# An antibody Fv on the helical face of LprI

The surface covered by this antibody Fv was a largely helical face of the Streptomyces lysozyme inhibitor LprI N-terminal domain-containing protein, where small hydrophobic patches lay among charged side chains.

Target sequence: MTEQEPVLAGMGTASWSAEDGVAYEVALEGINHVVGAYSGLIAQARKAGDSARVDELLAEQSAWSAKRGSLGPEDRAGVDALTAESAQALERLRSTP

Starting Fv: VH: QVQLQESGAEVMKPGASVKISCKATGYTSTINIFEWVKQRPGHGLEWIGEINMDSGKIYYNEKFKGKATFTADTSSNTAYMQLSSLTSEDSAVYYCARETLINIYWGQGTTLTVSS VL: DIELTQSPATLSVTPGDSVSLSCRASQSISAALHWYQQKSHESPRLLIKYAVLSESGIPSRFSGSGSGTDFTLSINSVETEDFGMYFCQQRKSKPYTFGGGTKLEIK

Modelled complex:
């Protein structure tokens, strides 16, 4: 594994590696996949006229979308946790009719 | 706020069958999966399996195949677990649980005592 | 099945002590590990999900760490209400197995 110079060297010292940056991008991708799965479910609920379910799905989707804002490559443990959480959520959402 | 209410304690004879219920009330989540867990005194927790009430899909832990049978009544948001051919090894507290992708909620537990 | 080994089985401490509880998985589970507290005659209470994510309302003295196969629950400055059983659970693959538990008791 290679330690790297800070990605923002002109602004100060960053404290993450290239590997941590890749892990961060993977977590963001996982969150995006979950948000996308909610969009599919929301479309189905709208077609069914189930406005209460649409409201529930939108609230959950928004909570998932907000997870991107709480994430940074410097918190590798949090990044790995969100990757695991999003993988489990995606599996569960894809098995919902 | 989700609440899980399990049926009351049971005292049963060996060889009998028992059916434990778990009713979810309050705000329900996008995911409608009920899980079952066994806890004997002096032993840890054992995951029995789960039922997806929307799809009807069931997963049993291999240790409990033939012992536990899951059913559900989606209209009342109630899951059931039947335990057959009871022995003293089945004496335990049985929990139901629900994962909402955000939290895990647990029932209060159902105590089952199997004695002659 | 993924086996979880918790150690120690019993941990006797004085209030104010800081402690670490261990959970080791028989194969990598990435970060898919939950920690529960169970007090006498109560249902399990989720403390930490996905190795490091604290549940709402959990005191900040509880924290989780680890990934892969080695996981730790840390309690800084144990309080009298913290005594009870602690279980880990993996949620990487079904069956979602639990560890055998660590009993935290007053010395």

Numbering runs sequentially along each chain. Initially, the heavy chain surrounded target Arg92 and reached Leu57 and Glu60, while the light chain covered the target from Ala77 to Glu85.

All structures, and every gain or loss in binding, were computed rather than measured. Each mutant was made from the working design, the best so far, and compared with it; only improvements were kept.

## The CDR-H3 and CDR-L2 patches

Heavy-chain p.Leu101Asn was predicted to perform worse than the working design. Leucine had packed against target Ala89, Arg92 and Leu93, whereas the mutant could not be placed reliably. A short polar amide probably suited that greasy patch poorly.

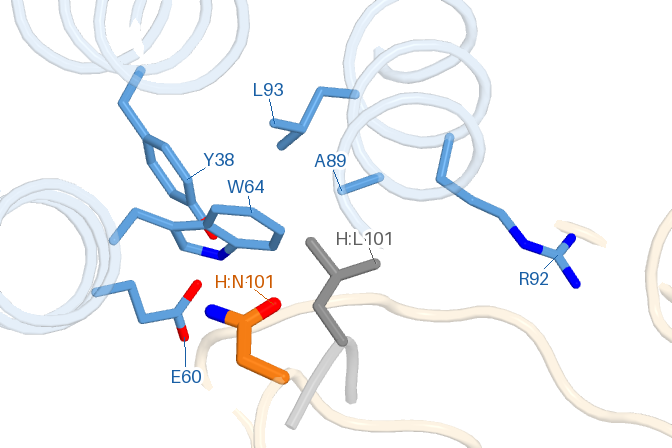
Heavy-chain p.Leu101Asn overlaid on the earlier pose near target Ala89, Arg92 and Leu93, with the old side chain gray, the new orange and target residues blue. In every panel, a dashed line is a polar contact in that particular model; the discussion ignores those that don't recur across predictions.

Light-chain p.Tyr50His left the working design the better predicted binder. Tyrosine had lain across target Ala81, Ala84 and Glu85, and with histidine the binding mode became uncertain. The smaller, more polar ring may have covered those alanines less well.

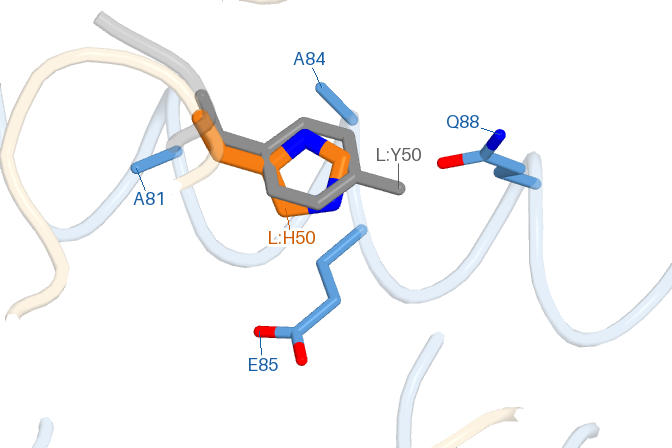
Light-chain p.Tyr50His beside target Ala81, Ala84, Glu85 and Gln88.

The double mutant heavy-chain p.Ser29Asn/light-chain p.Tyr50Glu probably bound worse in the model, and had no dependable pose. Serine had only grazed target Glu60. Exchanging the tyrosine ring for a carboxylate near target Asp80 and Glu85 looked the likelier problem, though neither replacement was isolated.

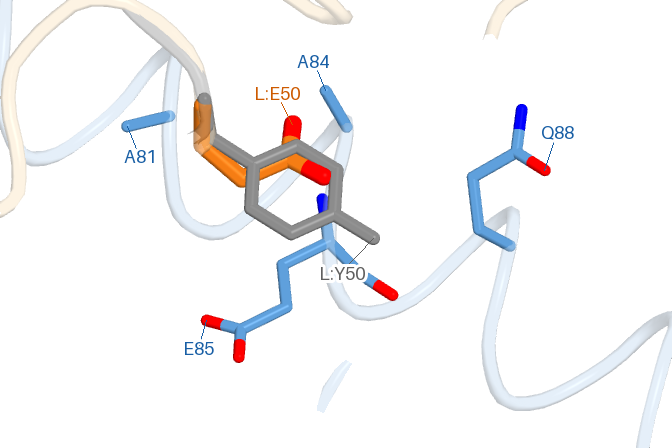
Light-chain p.Tyr50Glu overlaid on the earlier pose near target Ala81, Ala84 and Glu85.

## The heavy-chain rim and hydrophobic center

Heavy-chain p.Thr28His/p.Ser55Asn was computed to be roughly affinity-neutral. His28 made a backbone hydrogen bond to target Glu56, which threonine had merely brushed, and Asn55 traded packing on target Pro97 for a hydrogen bond to the Ser95 backbone. Exposed bonds like these compete with water, perhaps explaining the lack of gain.

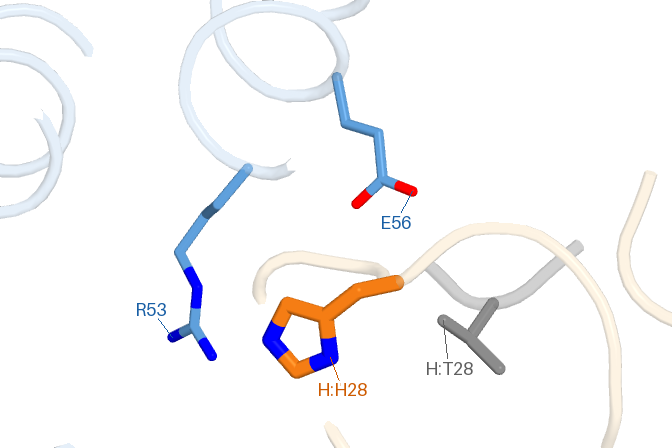
Heavy-chain p.Thr28His beside target Arg53 and Glu56.

Heavy-chain p.Ile31Gly made the modelled binder less sticky. Isoleucine had rested on target Arg92 and Leu93, and without it no convincing complex emerged. Glycine presumably removed useful hydrophobic surface and may also have loosened the loop.

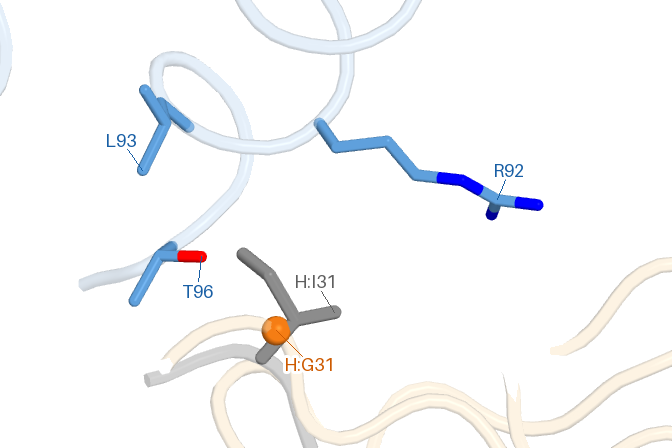
Heavy-chain p.Ile31Gly overlaid on the earlier pose near target Arg92, Leu93 and Thr96.

The prediction placed heavy-chain p.Leu101Met/light-chain p.Leu53Gln above the working design, and both replacements were kept. Methionine, still hydrophobic but longer and more flexible, packed on target Trp64 instead of Ala89, Arg92 and Leu93. Glutamine retained leucine's contact with target Ala81 and added a hydrogen bond to Glu85. Either could have supplied the gain.

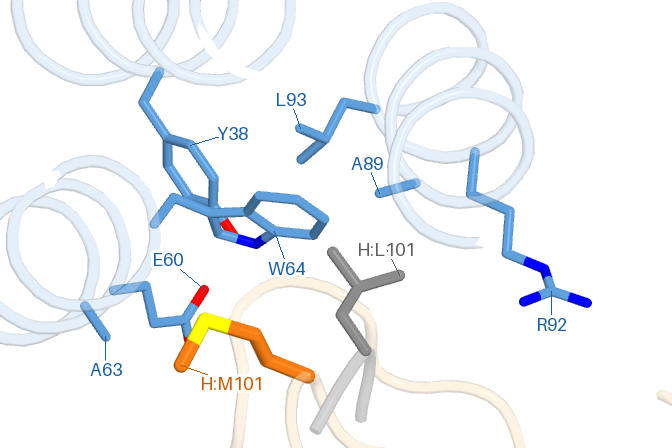
Heavy-chain p.Leu101Met among target Glu60, Trp64, Ala89, Arg92 and Leu93.

## CDR-L2 along the alanine-rich helix

Light-chain p.Tyr50Ile was predicted to perform far worse. The packing on target Ala81, Ala84 and Glu85 gave way to an uncertain pose. Taken with histidine and glutamate, this suggested that the site wanted tyrosine's broad ring, and that hydrophobicity alone was insufficient.

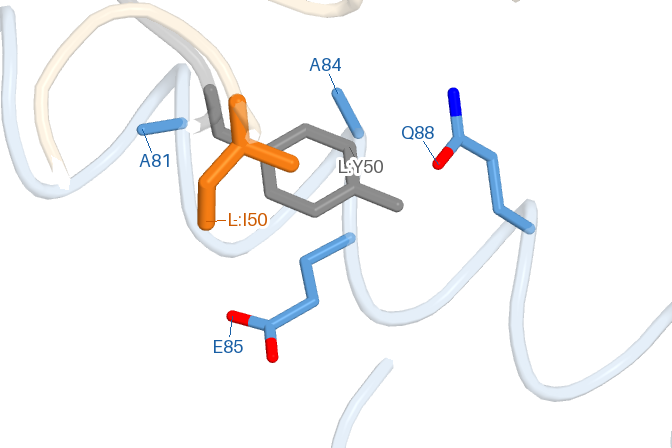
Light-chain p.Tyr50Ile beside target Ala81, Ala84, Glu85 and Gln88.

With light-chain p.Val52Tyr, the working design remained the better predicted binder. Both side chains packed on target Ala77, so the extra bulk found no new partner. The contacts did not explain the loss.

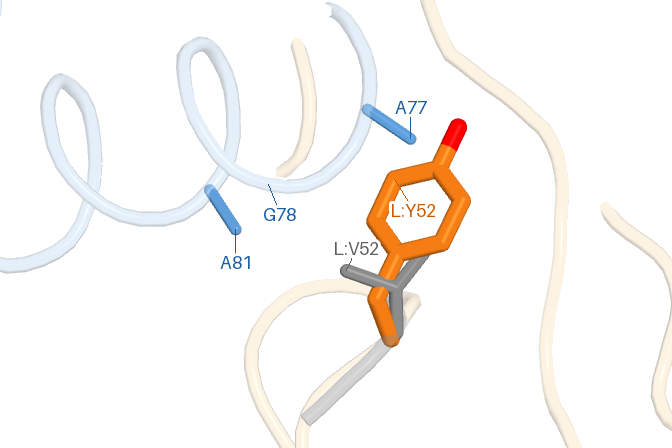
Light-chain p.Val52Tyr beside target Ala77, Gly78 and Ala81.

## Around Arg92 and the target's tail

Heavy-chain p.Phe34Met/p.Ser55Gly probably bound better in the model, and became the working design. Neither residue at position 34 touched the target consistently, and glycine only skimmed target Pro97, where serine had packed. Altered internal packing or backbone freedom might have helped, but the contacts showed no reason to credit either replacement.

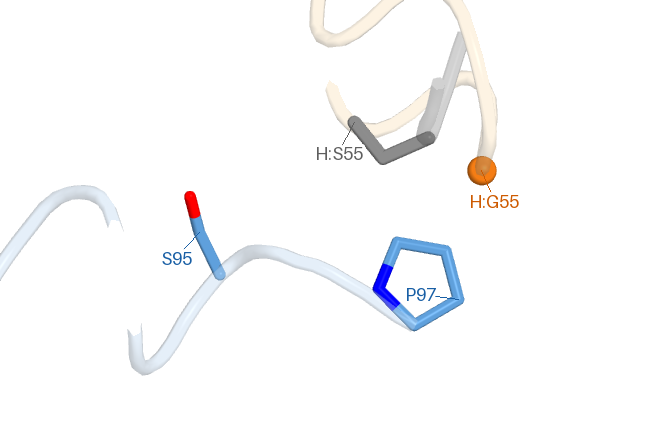
Heavy-chain p.Ser55Gly beside target Ser95 and Pro97.

Light-chain p.Tyr96Asp was computed to reduce affinity sharply, and left no trustworthy pose. Tyrosine had made only glancing contact with target Gln88, Glu91 and Arg92. Aspartate may have been repelled by Glu91, or the ring may have supported the junction between the antibody's chains.

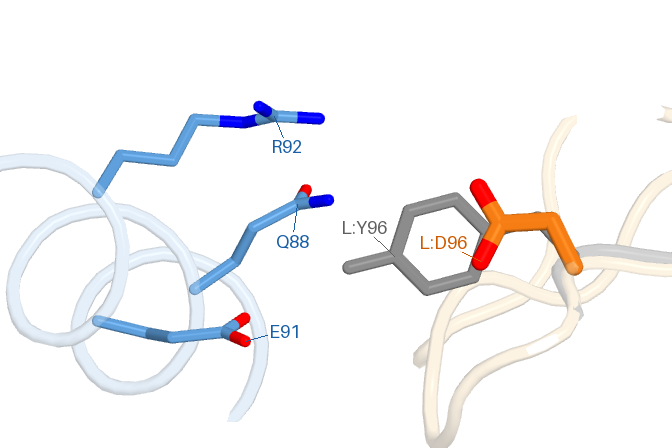
Light-chain p.Tyr96Asp overlaid on the earlier pose near target Gln88, Glu91 and Arg92.

Heavy-chain p.Ile33Val left the modelled binder about as sticky as before. Valine packed on target Arg92 just as isoleucine had, so the extra carbon seemed dispensable. Isoleucine stayed.

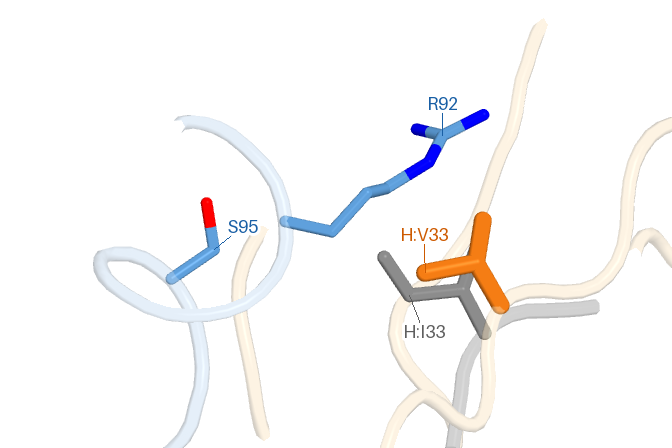
Heavy-chain p.Ile33Val beside target Arg92 and Ser95.

## The edges of the footprint

The prediction placed heavy-chain p.Ser29Asn/light-chain p.Val52Ile far below the working design. Serine had brushed target Glu60 and valine had packed on Ala77; the mutant had no credible placement. Both replacements added bulk, but their effects could not be separated.

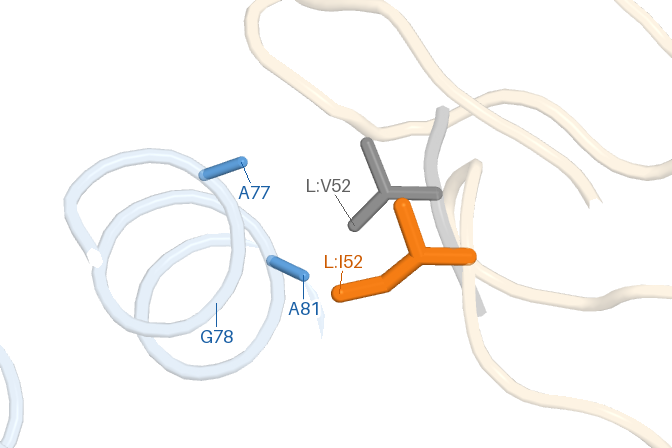
Light-chain p.Val52Ile beside target Ala77, Gly78 and Ala81.

Heavy-chain p.Asp54Asn was predicted to perform better, and was carried forward. Aspartate had packed on target Pro97, while asparagine only skirted Thr96 and Pro97. Elsewhere, heavy-chain Thr30 gained packing on target Leu93, and heavy-chain Ile31 on Ala89. Removing a negative charge beside the target's C-terminus may have let the loops settle closer.

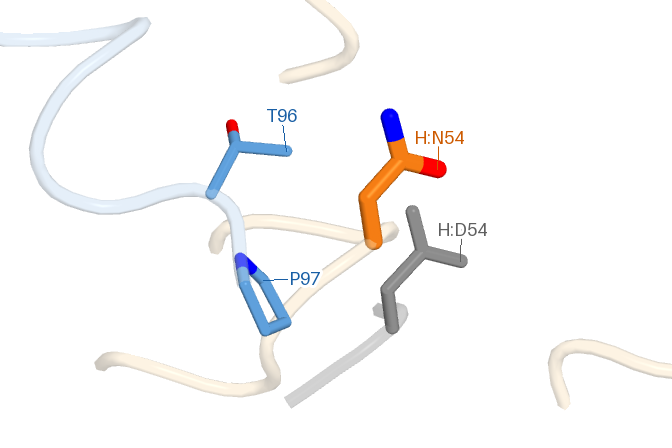
Heavy-chain p.Asp54Asn beside target Thr96 and Pro97.

Heavy-chain p.Ser29Asp/p.Gly55Val left the working design much the better predicted binder. The Fv adopted a different pose: position 29 moved from target Glu56 and Glu60 to the fringe of Gly69, and position 55 left Pro97 to pack on Trp16, Gly21 and Pro73. Either an acid near the glutamates or a branched residue replacing glycine could have disfavored the original arrangement.

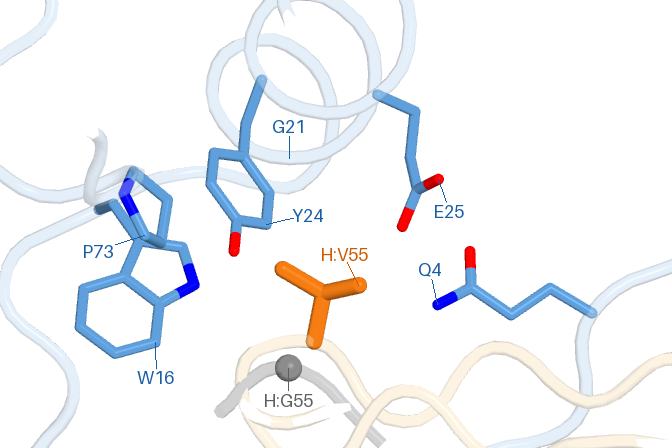
Heavy-chain p.Gly55Val near target Trp16, Gly21 and Pro73, with the old binder laid onto the new pose.

## Polar and close-packed contacts across the face

Heavy-chain p.Tyr27Trp/p.Glu35Tyr probably bound about equally in the model, and was not kept. Position 27 lost a faint contact with target Glu60, and position 35 lost the salt bridge it then made with Arg92. Light-chain Arg91 took over a hydrogen bond to target Gln88 from light-chain Tyr50. The bridge appeared expendable, although compensation was possible.

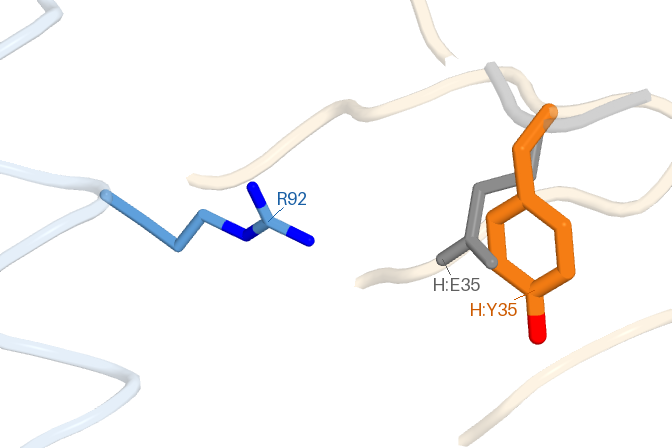
Heavy-chain p.Glu35Tyr with target Arg92.

Heavy-chain p.Thr30Asn was computed to be strongly affinity-reducing. Threonine had packed on target Leu57 and Leu93 and hydrogen-bonded to Glu60 through both backbone and side chain. Asparagine kept Leu57 and bonded to target Arg53, but lost Leu93 and both Glu60 bonds. Threonine's compact pairing of methyl and hydroxyl apparently suited this mixed site.

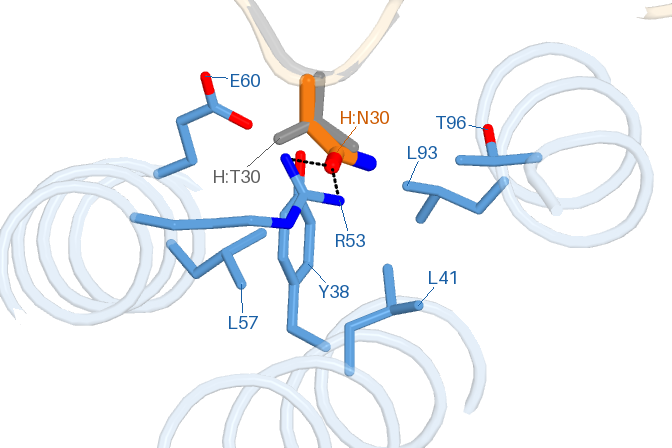
Heavy-chain p.Thr30Asn among target Arg53, Leu57, Glu60 and Leu93.

Light-chain p.Ala31Leu made the modelled binder far less sticky. Alanine had sat against target Asp80, and the leucine mutant found no reliable pose. There was probably too little room for a larger side chain.

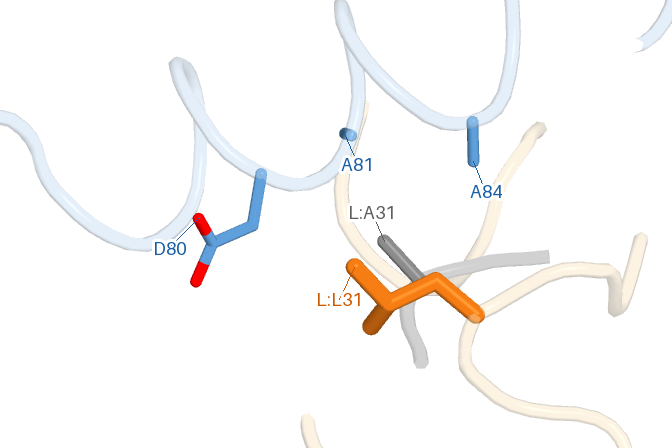
Light-chain p.Ala31Leu beside target Asp80, Ala81 and Ala84.

The prediction placed heavy-chain p.Glu35Gln above the working design, and it was retained. The salt bridge to target Arg92 dwindled to a marginal contact, and heavy-chain Thr30 lost its packing on Leu93. However, heavy-chain Thr28 and Asn52 gained hydrogen bonds to target Glu56 and the Ser95 backbone, respectively, and light-chain Lys49 regained its salt bridge with Glu85. With heavy-chain Glu50 and Glu99 already engaging Arg92, a third acid was plausibly surplus, consistent with the tolerance for tyrosine here.

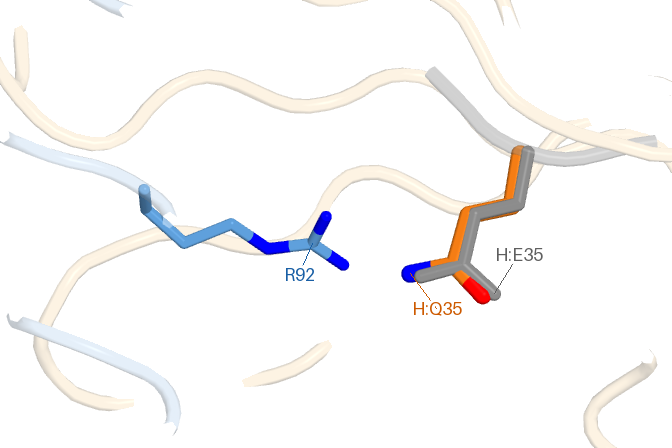
Heavy-chain p.Glu35Gln with target Arg92.

## What the target's surface favored

The best design combined heavy-chain p.Phe34Met/p.Glu35Gln/p.Asp54Asn/p.Ser55Gly/p.Leu101Met with light-chain p.Leu53Gln. It was predicted to bind far better than the starting Fv, with a confidently modelled interface.

Final Fv: VH: QVQLQESGAEVMKPGASVKISCKATGYTSTINIMQWVKQRPGHGLEWIGEINMNGGKIYYNEKFKGKATFTADTSSNTAYMQLSSLTSEDSAVYYCARETMINIYWGQGTTLTVSS VL: DIELTQSPATLSVTPGDSVSLSCRASQSISAALHWYQQKSHESPRLLIKYAVQSESGIPSRFSGSGSGTDFTLSINSVETEDFGMYFCQQRKSKPYTFGGGTKLEIK

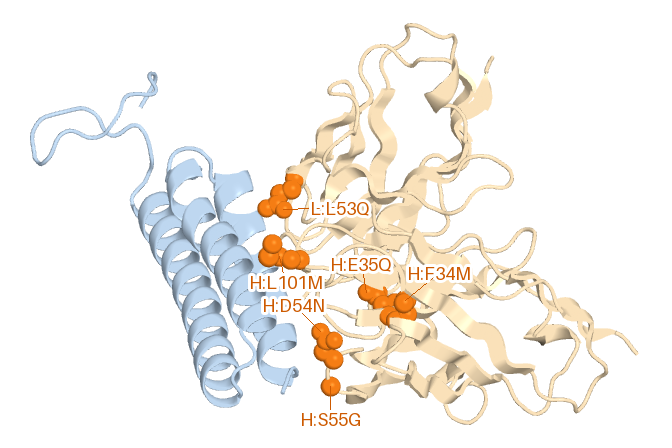
The final complex, with the target pale blue, the binder pale orange and side chains that differ from the start as orange spheres.

On the heavy chain, the predictions favored Thr30 against target Leu57 and Glu60, and hydrophobic side chains at 31, 33 and 101, with Met101 reaching target Trp64. Target Arg92 was best served by two acids, heavy-chain Glu50 and Glu99, with neutral glutamine at 35. Neutral asparagine was preferred at heavy-chain 54.

On the light chain, they favored Tyr50 across the target's alanines, compact Ala31 and Val52, and Tyr96 near target Gln88. Light-chain Lys49 and Gln53 provided polar partners for target Glu85.

The predictions argued against stripping hydrophobic surface from the center, replacing either of those light-chain tyrosines, enlarging the compact light-chain residues, or adding acids near the target's carboxylates. Heavy-chain Ser29 also seemed best left alone, although it was only ever changed alongside another replacement.